# A nanobody against a BrnT family toxin

The surface this nanobody covers has two neighbouring parts: a strand with the loop that leads into it, and the helix and tail at the target's C-terminus. The target is a bacterial toxin of the BrnT family.

Target sequence: MSAFEYDEAKSQANLEKHGISFSDAQAIWADPDALEVQARSEDEPRFLVIGMIGQKHWSAVVTYRGTITRLISVRRSRKSEVYLYES

Starting nanobody: QVQLVESGGGLVQAGGSLRLSCTASGRTSGIKVMAWFRQAPGKEREFLATVLWSSGVTYYMDSVKGRFTISRDKGKNTVYLQMDSLKPEDTAVYYCTASLTRLIGEGYWGQGTQVTVSS

Co-folded model of the target and the binder:
């Protein structure tokens, strides 16, 4: 997974709201133990990728456009997501 | 490198139950997750449930939670889907998947098994 895309304005909003830009969030995919599950969506399938950057767990909502991963949102992982990741 | 064979599909009346099996063969030692998907006619494939291979921990989509149970038998390299309280809208081809990472969309896919639920 080497190609990402995202809306720059949404990346800046994510940085302000959640403390991480979509550029920096790509480091989730450097975690060899990153865990992917599907998230509920009304139209295009969305996926939740849970991974660590340093000592923190982050959860990214993504969709796929061919081989390109589109970042939708990224936040600190919720307790249930950390539990699943550590299992 | 990994082959997946599903079985257990068939015709069943609404309210009934079925148990699907999927056995992995080939280079299976690195499997980290197995999962079930389904695809109804004219619809996109829908993720249903996954099991983390080592721990046995499970995750379910809300649409099937409480009615479907995923489980595994590591000794047989087999994942199961117990489907209870079946509804006509559960009619679909059911697919098993296995992945060598914890990224469930990148793995191997079985050929699918048909489940038909009549009213």
């Amino acid at each position: 997974m080497s190609a990402f895309e995202y809306d720059e304005a949404k990346s800046q909003a994510n940085l302000e709201k959640h403390g991480i830009s979509f550029s920096d969030a790509q480091a989730i995919w450097a975690d060899p133990d990153a865990l992917e599950v599907q998230a509920r969506s009304e139209d295009e399938p969305r996926f939740l990728v849970i991974g660590m950057i340093g000592q923190k767990h982050w959860s990214a909502v993504v969709t796929y456009r061919g081989t390109i991963t589109r970042l939708i949102s990224v936040r600190r992982s919720r307790k249930s997501e950390v539990y699943l990741y550590e299992s | 490198q990994v082959q997946l064979v599903e079985s257990g599909g068939g015709l069943v009346q609404a309210g009934g139950s079925l148990r699907l099996s999927c056995t992995a063969s080939g280079r299976t030692s690195g499997i980290k997750v197995m999962a079930w998907f389904r695809q109804a006619p004219g619809k996109e494939r829908e993720f249903l449930a996954t099991v983390l291979w080592s721990s046995g921990v499970t995750y379910y989509m809300d649409s099937v939670k409480g009615r479907f149970t995923i489980s595994r038998d590591k000794g047989k390299n087999t994942v199961y889907l117990q489907m209870d309280s079946l509804k006509p809208e559960d009619t679909a081809v059911y697919y098993c998947t296995a992945s060598l990472t914890r990224l469930i969309g990148e793995g191997y896919w079985g050929q699918g098994t048909q489940v038909t639920v009549s009213s």

Residues are numbered sequentially along each chain, not by an antibody numbering scheme. Every structure and every shift in binding described here is computed, and none has been checked by measurement.

At the outset, the binder's CDR3 lies along the target's strand around L35, E36 and V37. Its CDR2 reaches the target's L84 and S87, while framework residues F47 and M61 rest against the target's Q38. Each candidate is made from the current lead and compared with it, beginning with the starting nanobody.

## CDR2 at the target's tail

Does L52→F affect how the binder holds the target? It seems to: predicted binding weakens sharply. The binder's L52, in CDR2, rests against S87, the target's terminal residue. With phenylalanine, the complex has no reliable predicted arrangement, so there are no new contacts to inspect. A rigid ring may be too bulky for the space that leucine fills.

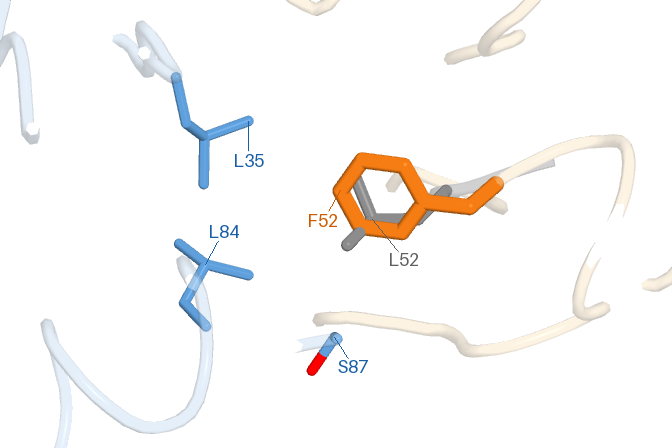
L52→F near the target's L35, L84 and S87, with the old side chain gray, the new one orange and target residues blue. Each close-up shows one of several predicted models, with close polar atoms joined by dashes; the description keeps to bonds found in a majority of the models.

True or false: L52→Y/G105→E would cost the binder some of its binding? True, and the predicted loss is large. The binder's G105, in CDR3, has no lasting target contact to lose, while L52 again gives up its place to a ring. The candidate cannot be positioned with confidence. The phenylalanine result makes tyrosine a suspect, but glutamate near the target's acidic E36 could also hurt, and this pair cannot separate them.

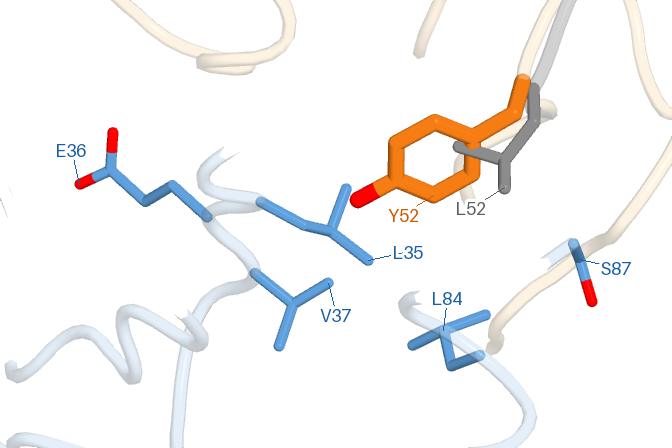
L52→Y, laid onto the earlier design's pose, with the target's L35, E36, V37, L84 and S87.

## CDR3 along the strand

Assume R102→L is introduced: is binding predicted to drop? Yes, steeply. The binder's R102 hydrogen-bonds to the backbones of the target's D33 and Y85, leans on L35, and pairs its own backbone with that of E36. It thus bridges the loop before the strand and the C-terminal helix. Leucine has neither the reach nor the side-chain donors for this, which probably explains why no dependable binding mode emerges.

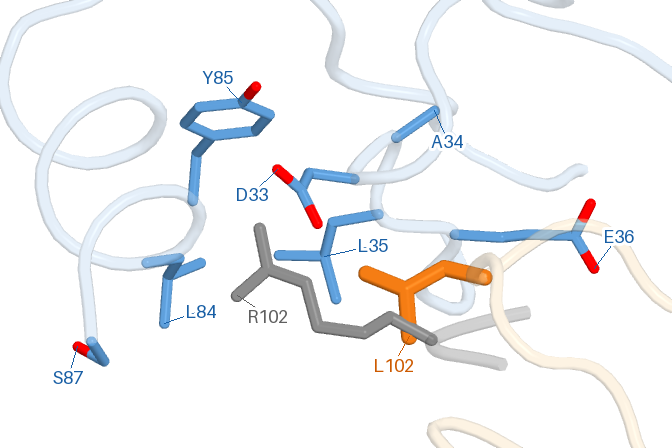
R102→L among the target's D33, A34, L35, E36, L84, Y85 and S87.

Does L103→I make a difference? Apparently so: modelled binding is much weaker. The binder's L103 lies against the target's A34 and E36, whereas the isoleucine candidate has no trustworthy placement. The two side chains are isomers, so shape is a likelier cause than hydrophobicity. Isoleucine branches right beside the backbone and may crowd this stretch of CDR3.

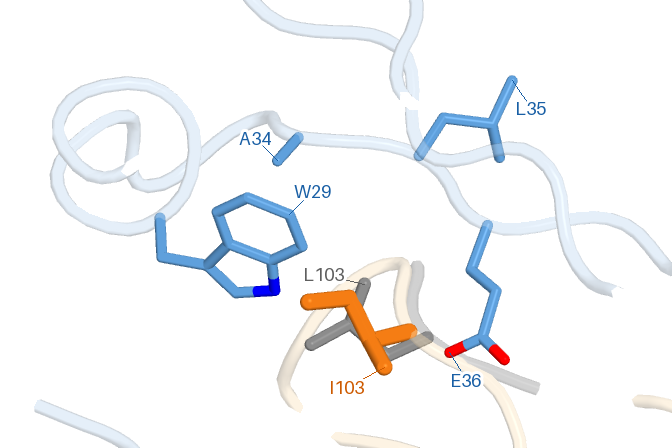
L103→I beside the target's W29, A34, L35 and E36.

Is it true that R102→P would sacrifice binding? It is, and heavily, according to the prediction. The model cannot settle on a complex. Proline removes the arginine side chain that reaches the target's D33 and Y85. It also lacks a backbone NH and restricts the chain's shape, either of which could disturb the pairing with the target's E36.

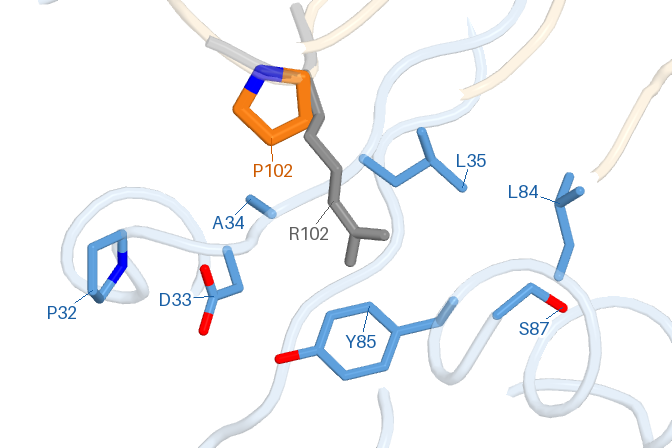
R102→P, laid onto the earlier design's pose, with the target's P32, D33, A34, L35, L84, Y85 and S87.

Suppose G105→L is made: should binding fall? No, it is predicted to rise. Where glycine makes no consistent contact, leucine packs against the target's E36, F47 and Y64, and its backbone hydrogen-bonds to E36. The binder's own F47 also gains a hydrogen bond from its backbone to the target's Q38. Leucine plausibly helps by covering aromatic surface that glycine leaves unused. This candidate becomes the current lead.

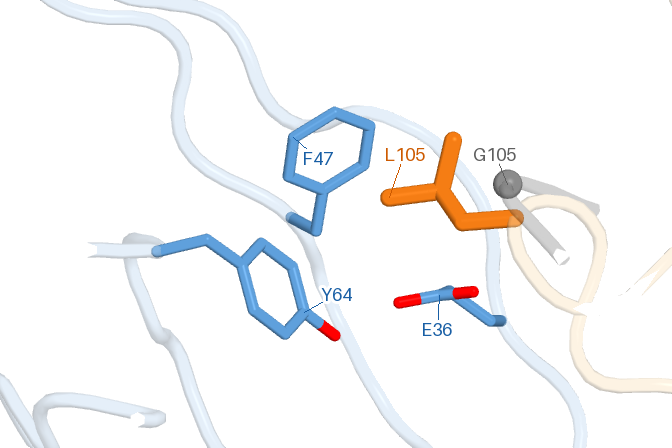
G105→L with the target's E36, F47 and Y64.

## CDR2 around the C-terminal helix

Does S55→P alter binding? It seems to, with a large predicted weakening. The binder's S55 only grazes the target's S87, yet with proline the binder finds no convincing position. So faint a contact hardly explains the loss. Proline may instead distort the CDR2 turn that positions the neighbouring residues.

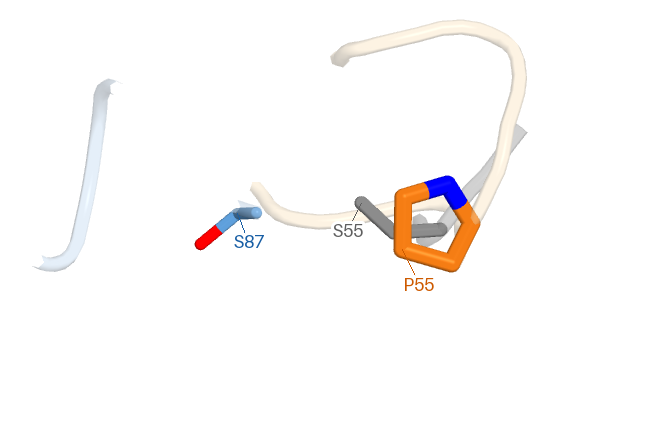
S55→P next to the target's S87.

True or false: V57→N would give up some binding? True; the computed penalty is severe. The binder's V57 offers a small nonpolar surface to the target's S87, and the asparagine candidate yields no reliable complex. An amide needs hydrogen-bond partners to make up for the water it sheds, and it may find none here.

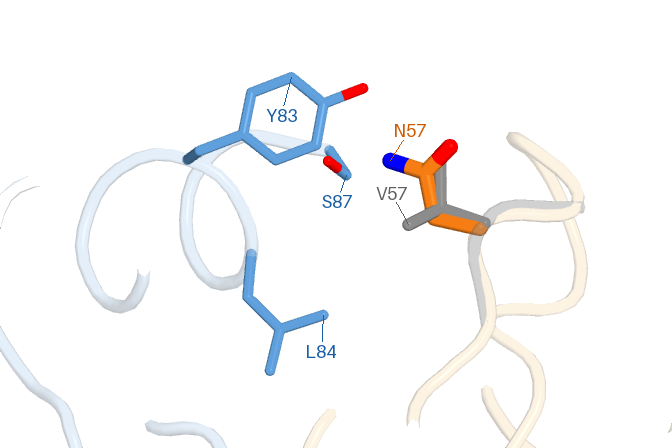
V57→N, laid onto the earlier design's pose, with the target's Y83, L84 and S87.

If Y59→M is introduced, is binding expected to drop? Yes, by a wide margin. The binder's Y59 spans the target's V37 on the strand and L84 on the helix. Methionine keeps V37 but loses L84, and in CDR3 the backbone of L105 loses its hydrogen bond to the target's E36. A broad ring seems better able than a slender, flexible chain to brace both parts of the site.

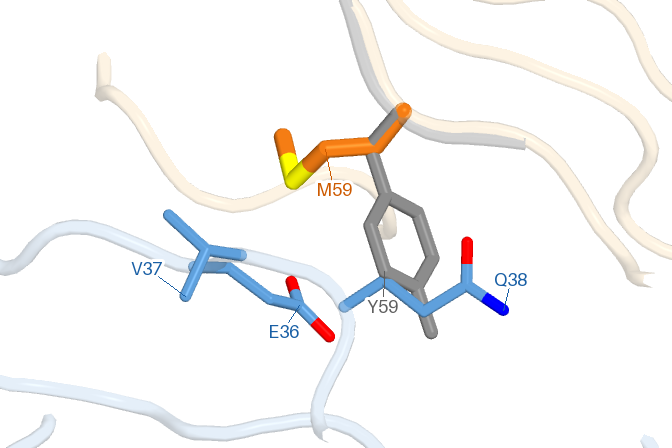
Y59→M, with the old binder laid onto the new pose, near the target's E36, V37 and Q38.

Does S55→N have any effect on binding? It appears to: predicted binding is far weaker. Asparagine turns serine's glancing touch into a hydrogen bond with the backbone of the target's S87, so the contacts do not explain the result. An added hydrogen bond is no guarantee of a better design, and the current lead keeps its serine.

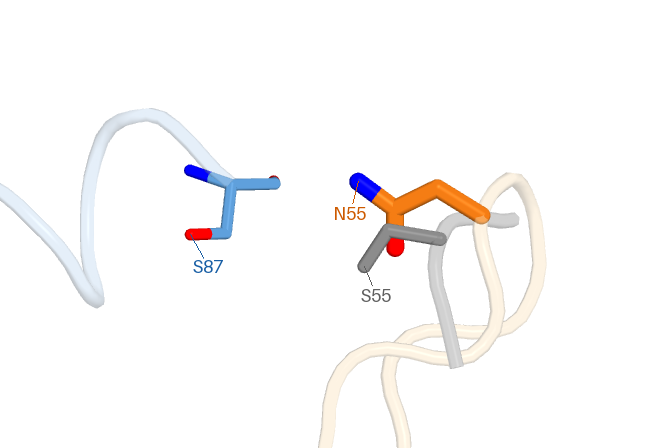
S55→N beside the target's S87.

## CDR1 and CDR3

Would V33→I/E106→S cost the binder some of its hold? No, it is predicted to gain binding. Neither position 33 in CDR1 nor position 106 in CDR3 touches the target consistently, before or after, so direct contacts offer no explanation. Isoleucine might support the loops from within, or removing a negative charge might suit an acidic target surface. Neither change is tried alone, so neither can claim the credit. Both join L105 in the current lead.

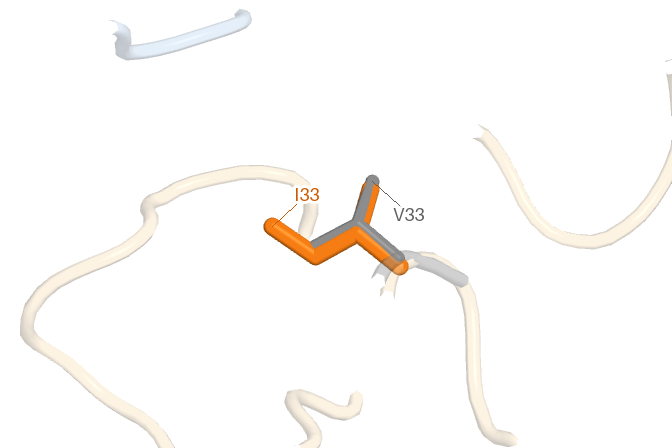
V33→I, with no target residue close enough to be drawn.

Assume I104→L is made: does predicted binding decline? Yes, it does. At this CDR3 position, both residues pack against the target's E36, V37 and F47 and hydrogen-bond to E36 through their backbone. The losses are next door: the binder's L103 no longer packs against E36, and L105 loses its backbone hydrogen bond to it. Isoleucine's branching favors an extended backbone and may keep its neighbours aligned with the strand.

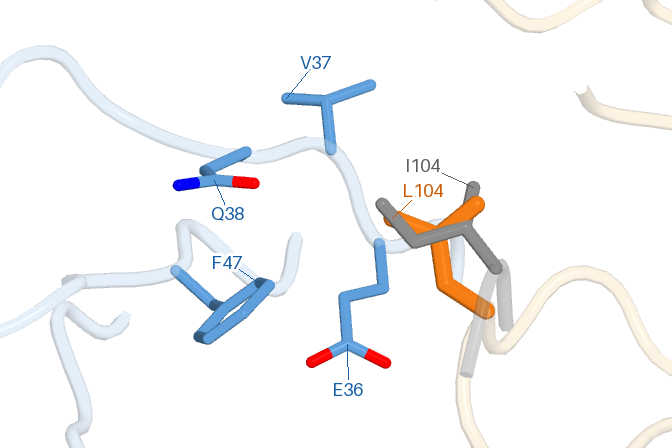
I104→L against the target's E36, V37, Q38 and F47.

Does R102→E/L105→I affect binding? It seems to: the prediction is much poorer, with no credible placement of the binder. Glutamate cannot donate arginine's hydrogen bonds to the target's D33 and Y85, and it brings negative charge toward D33 and E36. Isoleucine reshapes the side chain that covers the target's F47 and Y64. The earlier replacements of R102 suggest that losing arginine could be enough, but isoleucine's share is unknown.

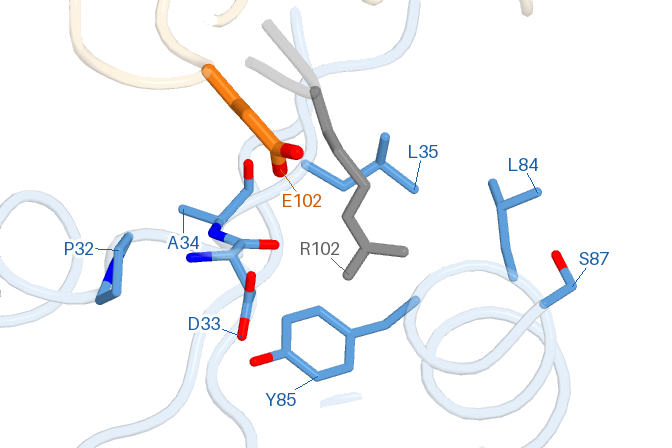
R102→E, laid among the target's P32, D33, A34, L35, L84, Y85 and S87.

## Across the tail and the strand

True or false: L52→H would reduce binding? True, and the predicted reduction is large. The binder shifts on the target, leaving histidine just brushing E36 where leucine sat against S87. The binder's S55 and V57 also leave S87, and its F47 leaves the target's Q38. New packing of Y59 on the target's Q38 and M61 on its P45 evidently does not compensate. Together with phenylalanine and tyrosine, this suggests that rings fit poorly at position 52.

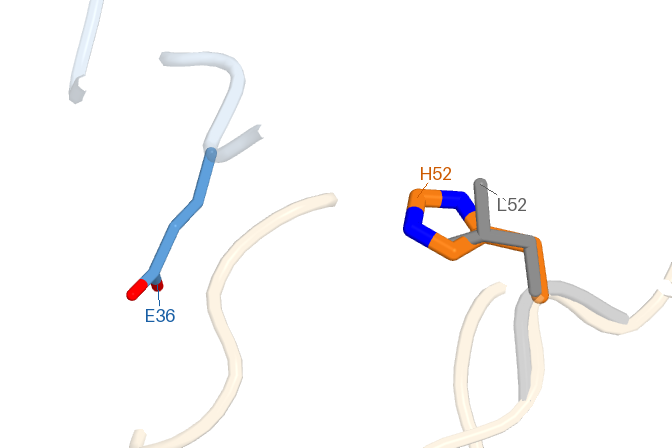
L52→H, with the old binder laid onto the new pose, near the target's E36.

Suppose L103→R is introduced: is binding expected to fall? No, it is predicted to improve. Arginine keeps the packing against the target's E36 and gives up A34. Beside it, the binder's I104 gains a backbone-to-backbone hydrogen bond with E36 and packs against Q38, suggesting a closer fit along the strand. Positive charge may suit the target's nearby D31 and E36, although no salt bridge appears. Like leucine and unlike isoleucine, arginine is also unbranched beside the backbone. The current lead now carries R103.

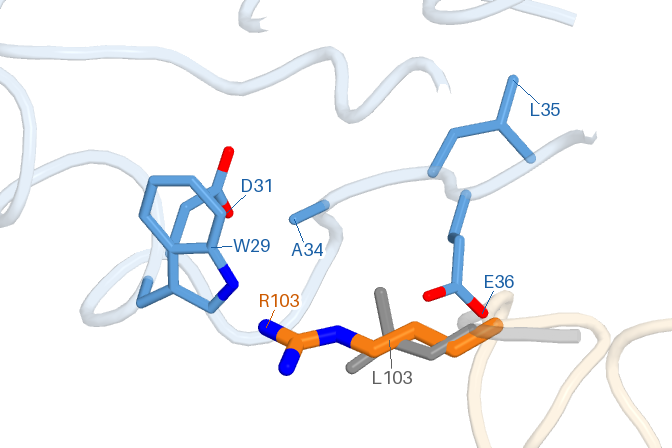
L103→R with the target's W29, D31, A34, L35 and E36.

Does V57→L matter for binding? It seems to: modelled binding weakens greatly. In the current lead, the binder's V57 touches the target's Y83 and S87. Leucine keeps both and adds L84, so the contacts alone do not account for the loss. Since asparagine also fares badly, the position may need valine's compact, branched shape as well as its nonpolar character.

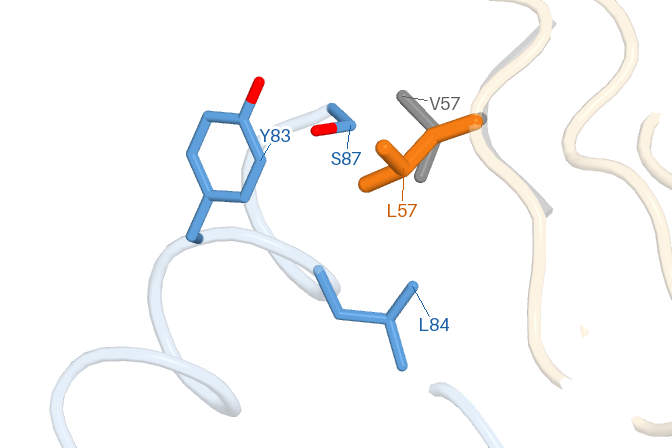
V57→L beside the target's Y83, L84 and S87.

Is it true that L105→V would cost binding? Yes, the predicted cost is large. Valine preserves the backbone hydrogen bond to the target's E36 and the packing against E36 and F47, but it no longer reaches Y64. This agrees with the gain from glycine to leucine: the side chain probably has to be long enough to cover both of the target's aromatic rings.

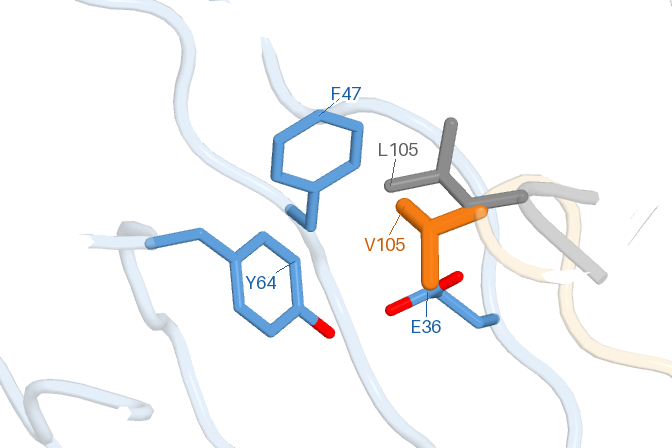
L105→V with the target's E36, F47 and Y64.

## The resulting interface

The best design overall carries V33→I/L103→R/G105→L/E106→S. It is predicted to bind far better than the starting nanobody, and its interface is modelled with confidence.

Final nanobody: QVQLVESGGGLVQAGGSLRLSCTASGRTSGIKIMAWFRQAPGKEREFLATVLWSSGVTYYMDSVKGRFTISRDKGKNTVYLQMDSLKPEDTAVYYCTASLTRRILSGYWGQGTQVTVSS

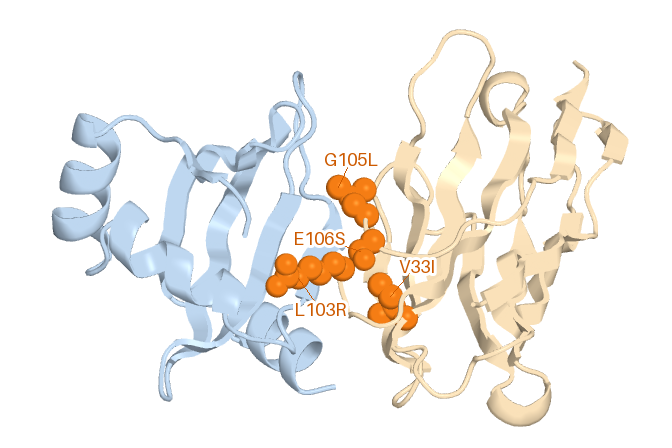
The whole final complex, with the target pale blue, the binder pale orange and the side chains that differ from the start shown as orange spheres.

## What this target wants

The predictions favor a CDR3 that follows the target's strand, with backbone hydrogen bonds centred on E36. Arginine at binder position 102 links the backbones of the target's D33 and Y85. Position 103 does best with arginine, position 104 prefers isoleucine to leucine, and position 105 wants a leucine that reaches the target's F47 and Y64. The binder's I33 and S106 are favored as a pair, without direct contact.

At the target's C-terminus, the predictions favor CDR2 as it starts: leucine at 52, a small serine at 55, a compact valine at 57, and tyrosine at 59 to span the target's V37 and L84. In the framework, F47 and M61 pack against the target's Q38 and D62 forms a salt bridge with its R40, though no candidate tests these positions.

The predictions disfavor replacing R102, putting rings at 52, proline or asparagine at 55, asparagine or leucine at 57, methionine at 59, isoleucine at 103, and a shorter side chain at 105. On this surface, shape appears to matter so much that even a conservative change, or one that adds a contact, can weaken predicted binding.